# Design review: a minibinder for dihydrodipicolinate reductase

The target was dihydrodipicolinate reductase from Roseobacteraceae.

Target sequence: MGLGNVFATILIGTYALASAAQADGFAKIDNEERFRSVIQGKSLHYPGIKLRVEETGEIMGRALGRAVTGDWAWQSGYFCRNLKWGPRDIGYNCQEVRVNENKLRFTSDRGAGRSAVLSLR

Starting binder: MSEPERAIRYFLARILDVPEPQAALMAQDVLEGMRSGTEAARRLAEEVKGLVKAVREAEAREAREEQ

Co-folded model of the target and the binder:
Amino acid sequence: MGLGNVFATILIGTYALASAAQADGFAKIDNEERFRSVIQGKSLHYPGIKLRVEETGEIMGRALGRAVTGDWAWQSGYFCRNLKWGPRDIGYNCQEVRVNENKLRFTSDRGAGRSAVLSLR
Amino acid sequence: MSEPERAIRYFLARILDVPEPQAALMAQDVLEGMRSGTEAARRLAEEVKGLVKAVREAEAREAREEQ
């Protein structure tokens, strides 16, 4: 009796997690097709940086006077990328992605690390 | 350290997710690039001025949210 309702509540519980995520206005992007739709035709901006996340799996742009190059893939719900800043290797990281209107929040280490918010333009 | 250097390091660590020791080295590269007297150096200096302002605002917002 009560346990059967608990299973239905668990499905509704996924619903509640989405509601909690929307409390700060940033909703998680957990599939590749949605991520690709969000970034299509746009560049990521912050003062001193402009990046494009290309449909081809490339990242390109400029930051603080140097070229940014890299590659990316969507893996298990995360934006996983390699970056170089000029000749310097920034390295590999998988990031949780959230969206709010024209802003993307990237959180390193699959969501456990530091966050950055960039604007889509 | 100077406000420009702090802002550059904040940005590298947060936006590019650069480990702190590497961010310190990269920040020196940026500061050196600002001093060459070329047109590129002048544009970089203007970019850094905008970054300082943005980081100052970001840090102020973070401080308010902690209260």

All structures and changes in binding described here were computed, not measured.

## 1. D29Y and E47K

The modelled interface after D29Y and E47K was plausibly as stable as before. Tyrosine kept position 29 against target W85 and traded a salt bridge to target R88 for packing and a hydrogen bond with R66, perhaps an even exchange. Binder residue 47 only grazed the target in either form. The starting design remained the incumbent.

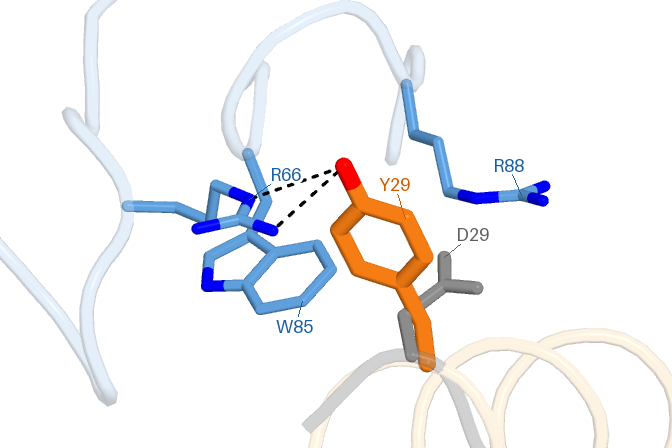
D29Y beside target R66, W85 and R88, with the old side chain gray, the new one orange and target residues blue. The close-ups each come from a single predicted structure, whose polar contacts are dashed; only those that persist from model to model count as bonds in the text.

## 2. L16Q

Introduced into the binder, L16Q compromised predicted affinity and was dropped. The backbone hydrogen bond to target R81 survived, while binder I15 lost target L118 and binder E47 gained target G48. A polar amide probably suited this partly hydrophobic site less well than leucine.

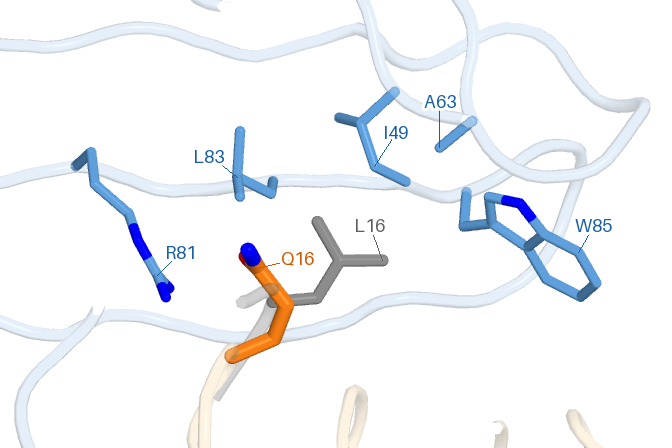
L16Q among target I49, A63, R81, L83 and W85.

## 3. R14Y

Next to the incumbent, the R14Y variant was predicted to bind about equally well. Either side chain reached from helix 1 to lie against target R114, suggesting that this contact did not need a positive charge. Arginine stayed.

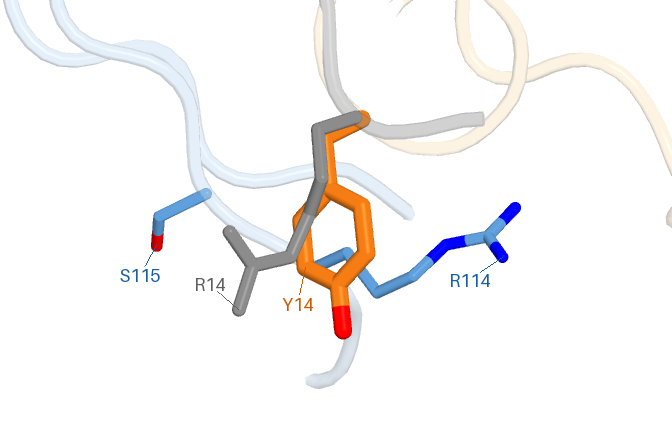
R14Y with target R114 and S115.

## 4. S2D and A13S

After S2D and A13S, the computed interface was about as stable as before. Binder loop residue 2 had no lasting target contact in either form. Binder S13 gained a backbone hydrogen bond to target R114, without evident benefit, and neither substitution was kept.

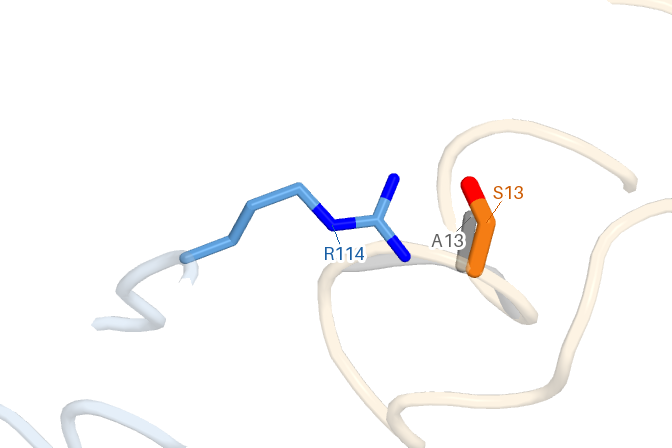
A13S near target R114.

## 5. D29P and L51K

Together, D29P and L51K severely compromised predicted affinity and were discarded. Binder D29 had engaged target W85 and R88, and binder L51 had rested on target Y46 and L64, but the variant could not be placed reliably. Proline may have distorted helix 2, or lysine may have brought charge onto a hydrophobic patch; this step could not separate the two.

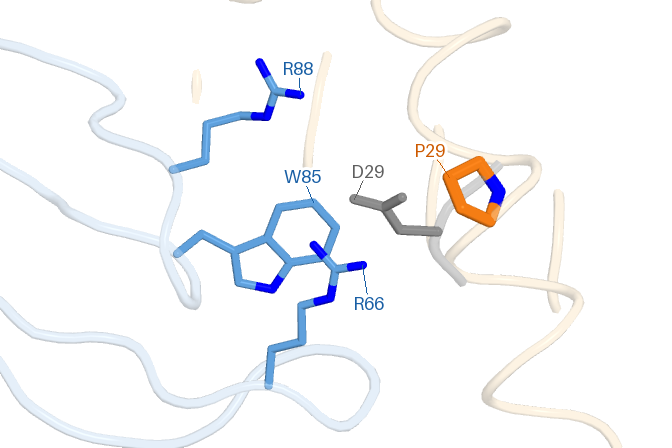
D29P with target R66, W85 and R88.

## 6. I15V and Q22L

The variant with I15V and Q22L was predicted to bind better than the incumbent and replaced it. On helix 1, valine retained target Y46, A116 and L118 and added I49. On helix 2, leucine gave up a hydrogen bond to the backbone of target D89 and lay against R88 instead. Improved nonpolar fit at either site could explain the gain.

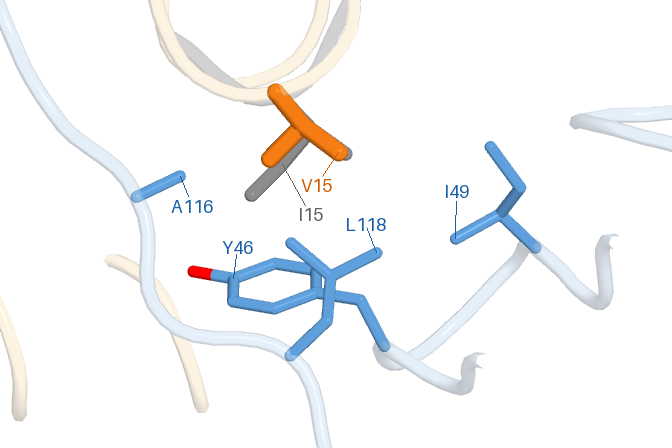
I15V among target Y46, I49, A116 and L118.

## 7. L51V

The modelled interface after L51V was plausibly more stable, and the substitution was carried forward. Leucine on helix 3 had pressed against target Y46 and L64, whereas valine only brushed P47, G48 and L64. Binder F11 gained target G48, while binder V15 lost target A116 and L118. The smaller residue may have let the helices settle differently, but the contacts gave no clear explanation.

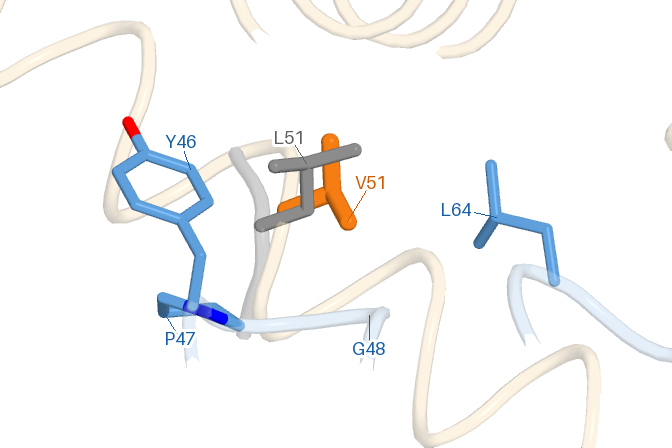
L51V beside target Y46, P47, G48 and L64.

## 8. F11L

Introduced into helix 1, F11L roughly conserved predicted affinity. Leucine held target Y46 and I49 but lost G48 and L64. In possible compensation, binder V15 recovered target A116 and L118, and binder E20 formed a salt bridge with target R114. Phenylalanine was retained.

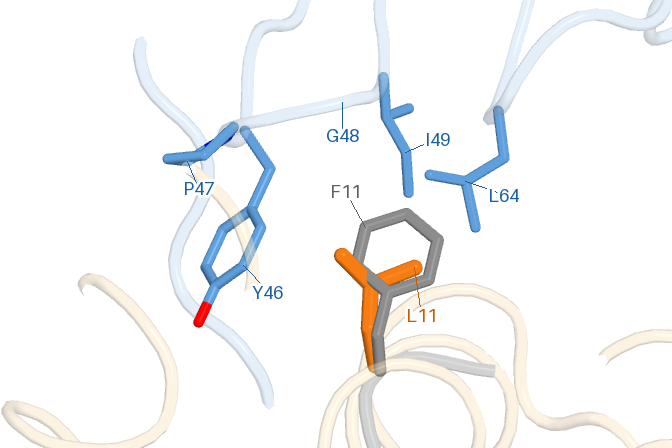
F11L with target Y46, P47, G48, I49 and L64.

## 9. F11R

Next to the incumbent, the F11R variant was expected to bind worse and was set aside. Arginine merely skimmed target Y46, where phenylalanine had covered Y46, G48, I49 and L64. Gains elsewhere, including binder L12 against target L64, apparently could not offset the lost hydrophobic cover.

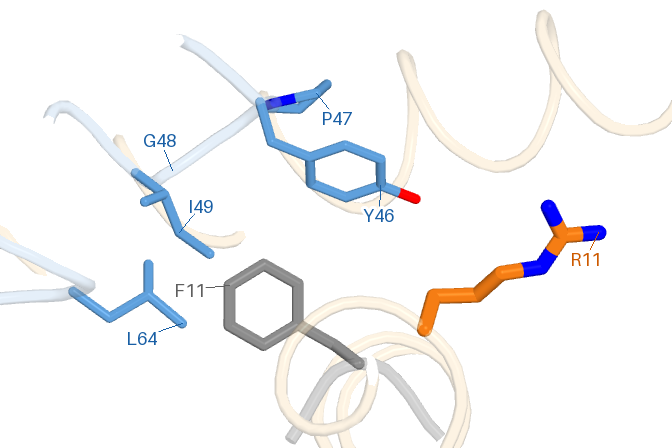
F11R with target Y46, P47, G48, I49 and L64.

## 10. D29L and L44F

After D29L and L44F, the interface was predicted to be far less stable, and neither was kept. No dependable binding arrangement emerged. Leucine could not reproduce the salt bridges from binder D29 to target R66 and R88, and phenylalanine on helix 3 may have crowded target L64, which binder L44 had touched. Since tyrosine at 29 was tolerated in step 1, lost charge alone seemed an incomplete explanation.

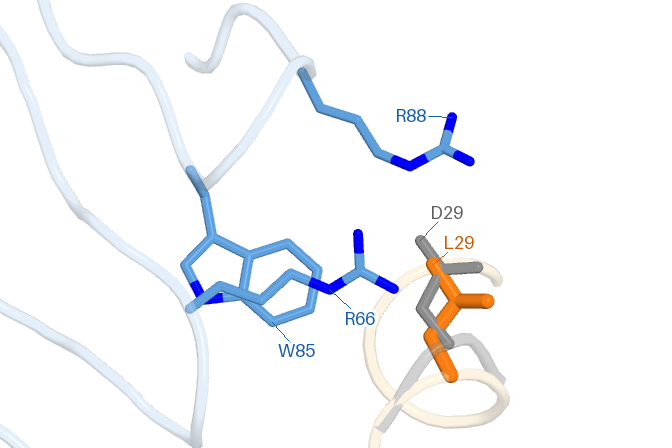
D29L beside target R66, W85 and R88.

## 11. V15K

Placed in the binder, V15K lowered computed affinity, so valine stayed. Lysine kept the contact with target Y46 and added a hydrogen bond to the backbone of V117, while binder D17 and E20 gained salt bridges to target R81 and R114, respectively. The cost of holding a charge in a nonpolar site probably outweighed these additions.

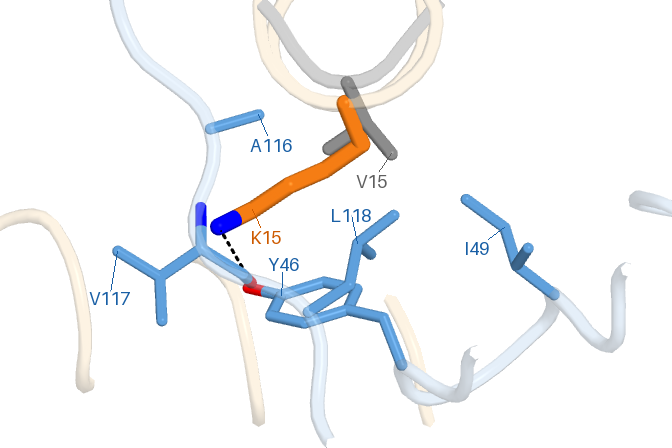
V15K among target Y46, I49, A116, V117 and L118.

## 12. V30S

Compared with the incumbent, the V30S variant was predicted to bind far worse and was rejected. Valine on helix 2 had nestled against target L64 and W85, which serine scarcely reached. Binder F11 also lost target G48, and binder D29 lost its packing against target R66. So large an effect from a single substitution suggested that nonpolar bulk here was central to the interface.

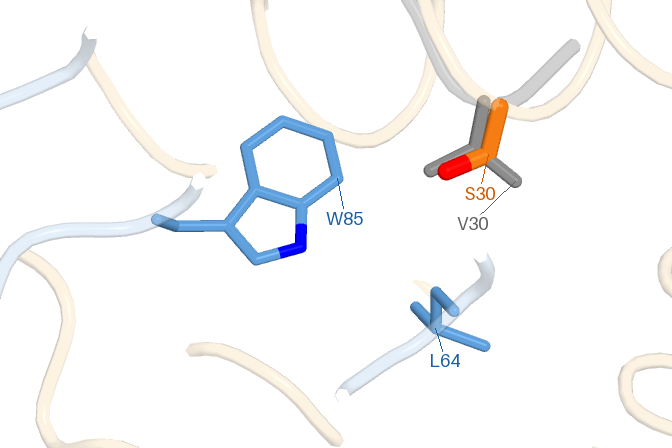
V30S with target L64 and W85.

## 13. D17G

The modelled interface after D17G was plausibly as stable as before, and aspartate stayed. In the loop following helix 1, it had hydrogen-bonded to target N93 while sitting near the like-charged D109. Glycine removed both interactions and made a backbone hydrogen bond to target R81, so gains and losses may have cancelled.

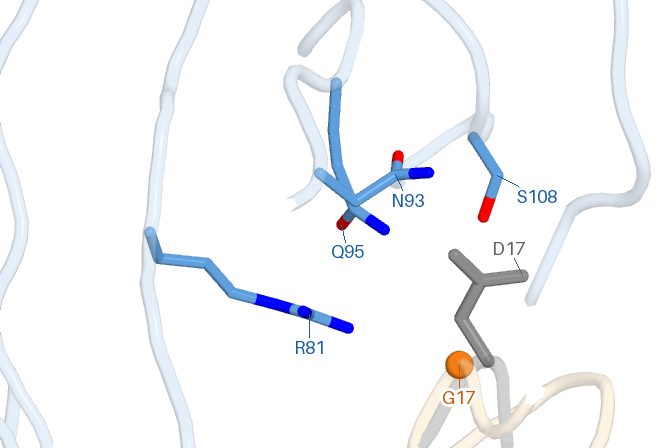
D17G near target R81, N93, Q95 and S108.

## 14. R14Q and D17R

Introduced together, R14Q and D17R sharply reduced predicted affinity and were not adopted. Glutamine stayed against target R114 without the former charge repulsion. Binder R17 exchanged the hydrogen bond to target N93 for bonds to S108 and the R114 backbone, and binder F11 lost target G48. These contacts did not explain so large a loss, although the new arginine may have been unwelcome beside target R114.

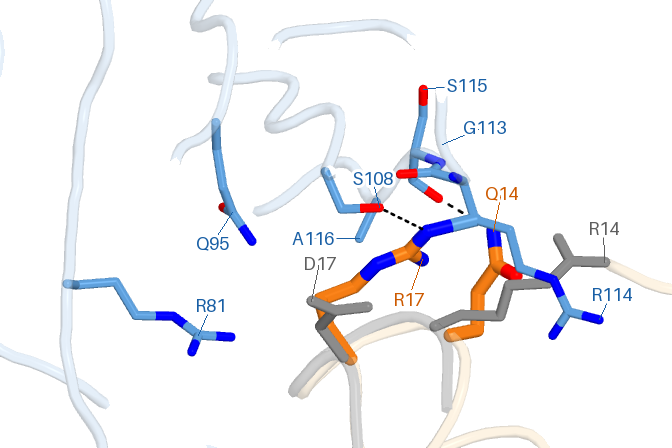
D17R and R14Q with target residues including R81, S108 and R114.

## 15. L12F

Next to the incumbent, the L12F variant was predicted to bind better and took its place. Leucine on helix 1 had made no persistent target contact, whereas phenylalanine reached target L64 and W85, the patch also covered by binder V30. The larger ring probably filled unused space there. Binder F11, V15 and D17 also gained target A63, L118 and S108, respectively, although binder L22 loosened from target R88.

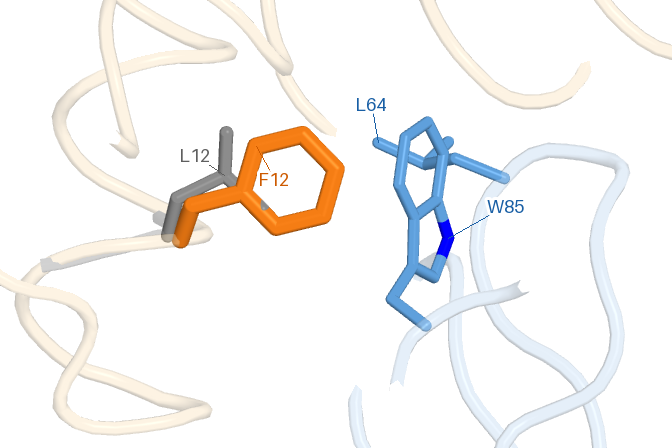
L12F beside target L64 and W85.

## 16. L16K and L22F

After L16K and L22F, the computed interface was far less stable, and the incumbent stood. The variant's position on the target was uncertain. Binder L16 had lain against target I49 and I90, while binder L22 had only grazed target R88, D89 and I90. A penalty for lysine would agree with step 2, but the phenylalanine could also have contributed.

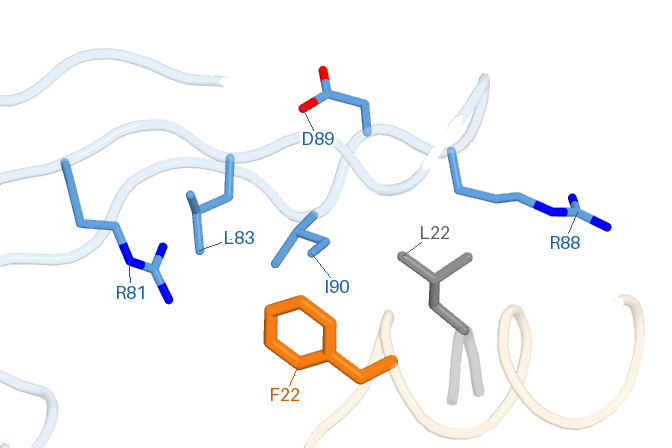
L22F, with the variant laid onto the earlier design's pose, near target R81, L83, R88, D89 and I90.

## The final design and what the predictions favored

The best design carried L12F, I15V, Q22L and L51V. It was predicted to bind far better than the start, with a confidently modelled interface.

Final binder: MSEPERAIRYFFARVLDVPEPLAALMAQDVLEGMRSGTEAARRLAEEVKGVVKAVREAEAREAREEQ

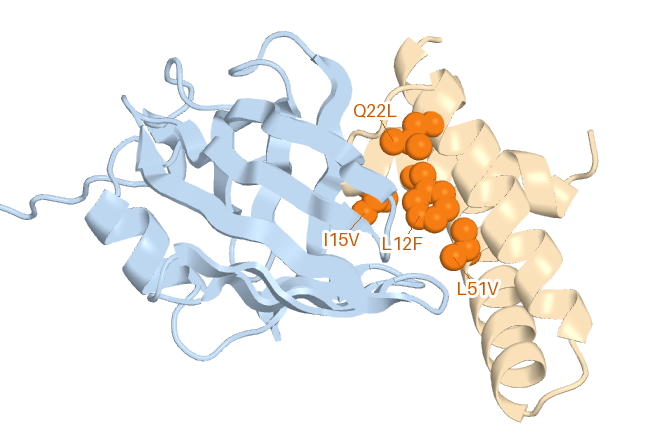
The whole final complex, with the target pale blue, the binder pale orange and side chains that differ from the start as orange spheres.

The predictions favored hydrophobic cover over target Y46, I49, L64 and W85. On the binder, that meant phenylalanine at 12 and valine at 30 against target L64 and W85, phenylalanine or leucine at 11 and a branched nonpolar residue at 15 against target Y46, and leucine at 16 against target I49 and I90. Valine was preferred to leucine at 51, while V15 and L22 were supported only as a pair.

The binder's polar positions allowed some latitude. Aspartate at 29 complemented target R66 and R88, but tyrosine was tolerated there alongside E47K, as were tyrosine at 14 and glycine at 17.

The predictions argued against the pairs D29P with L51K, D29L with L44F, R14Q with D17R, and L16K with L22F, without isolating a culprit in any. Most consistently, they disfavored polar or charged side chains at binder positions 11, 15, 16 and 30, even when new hydrogen bonds appeared.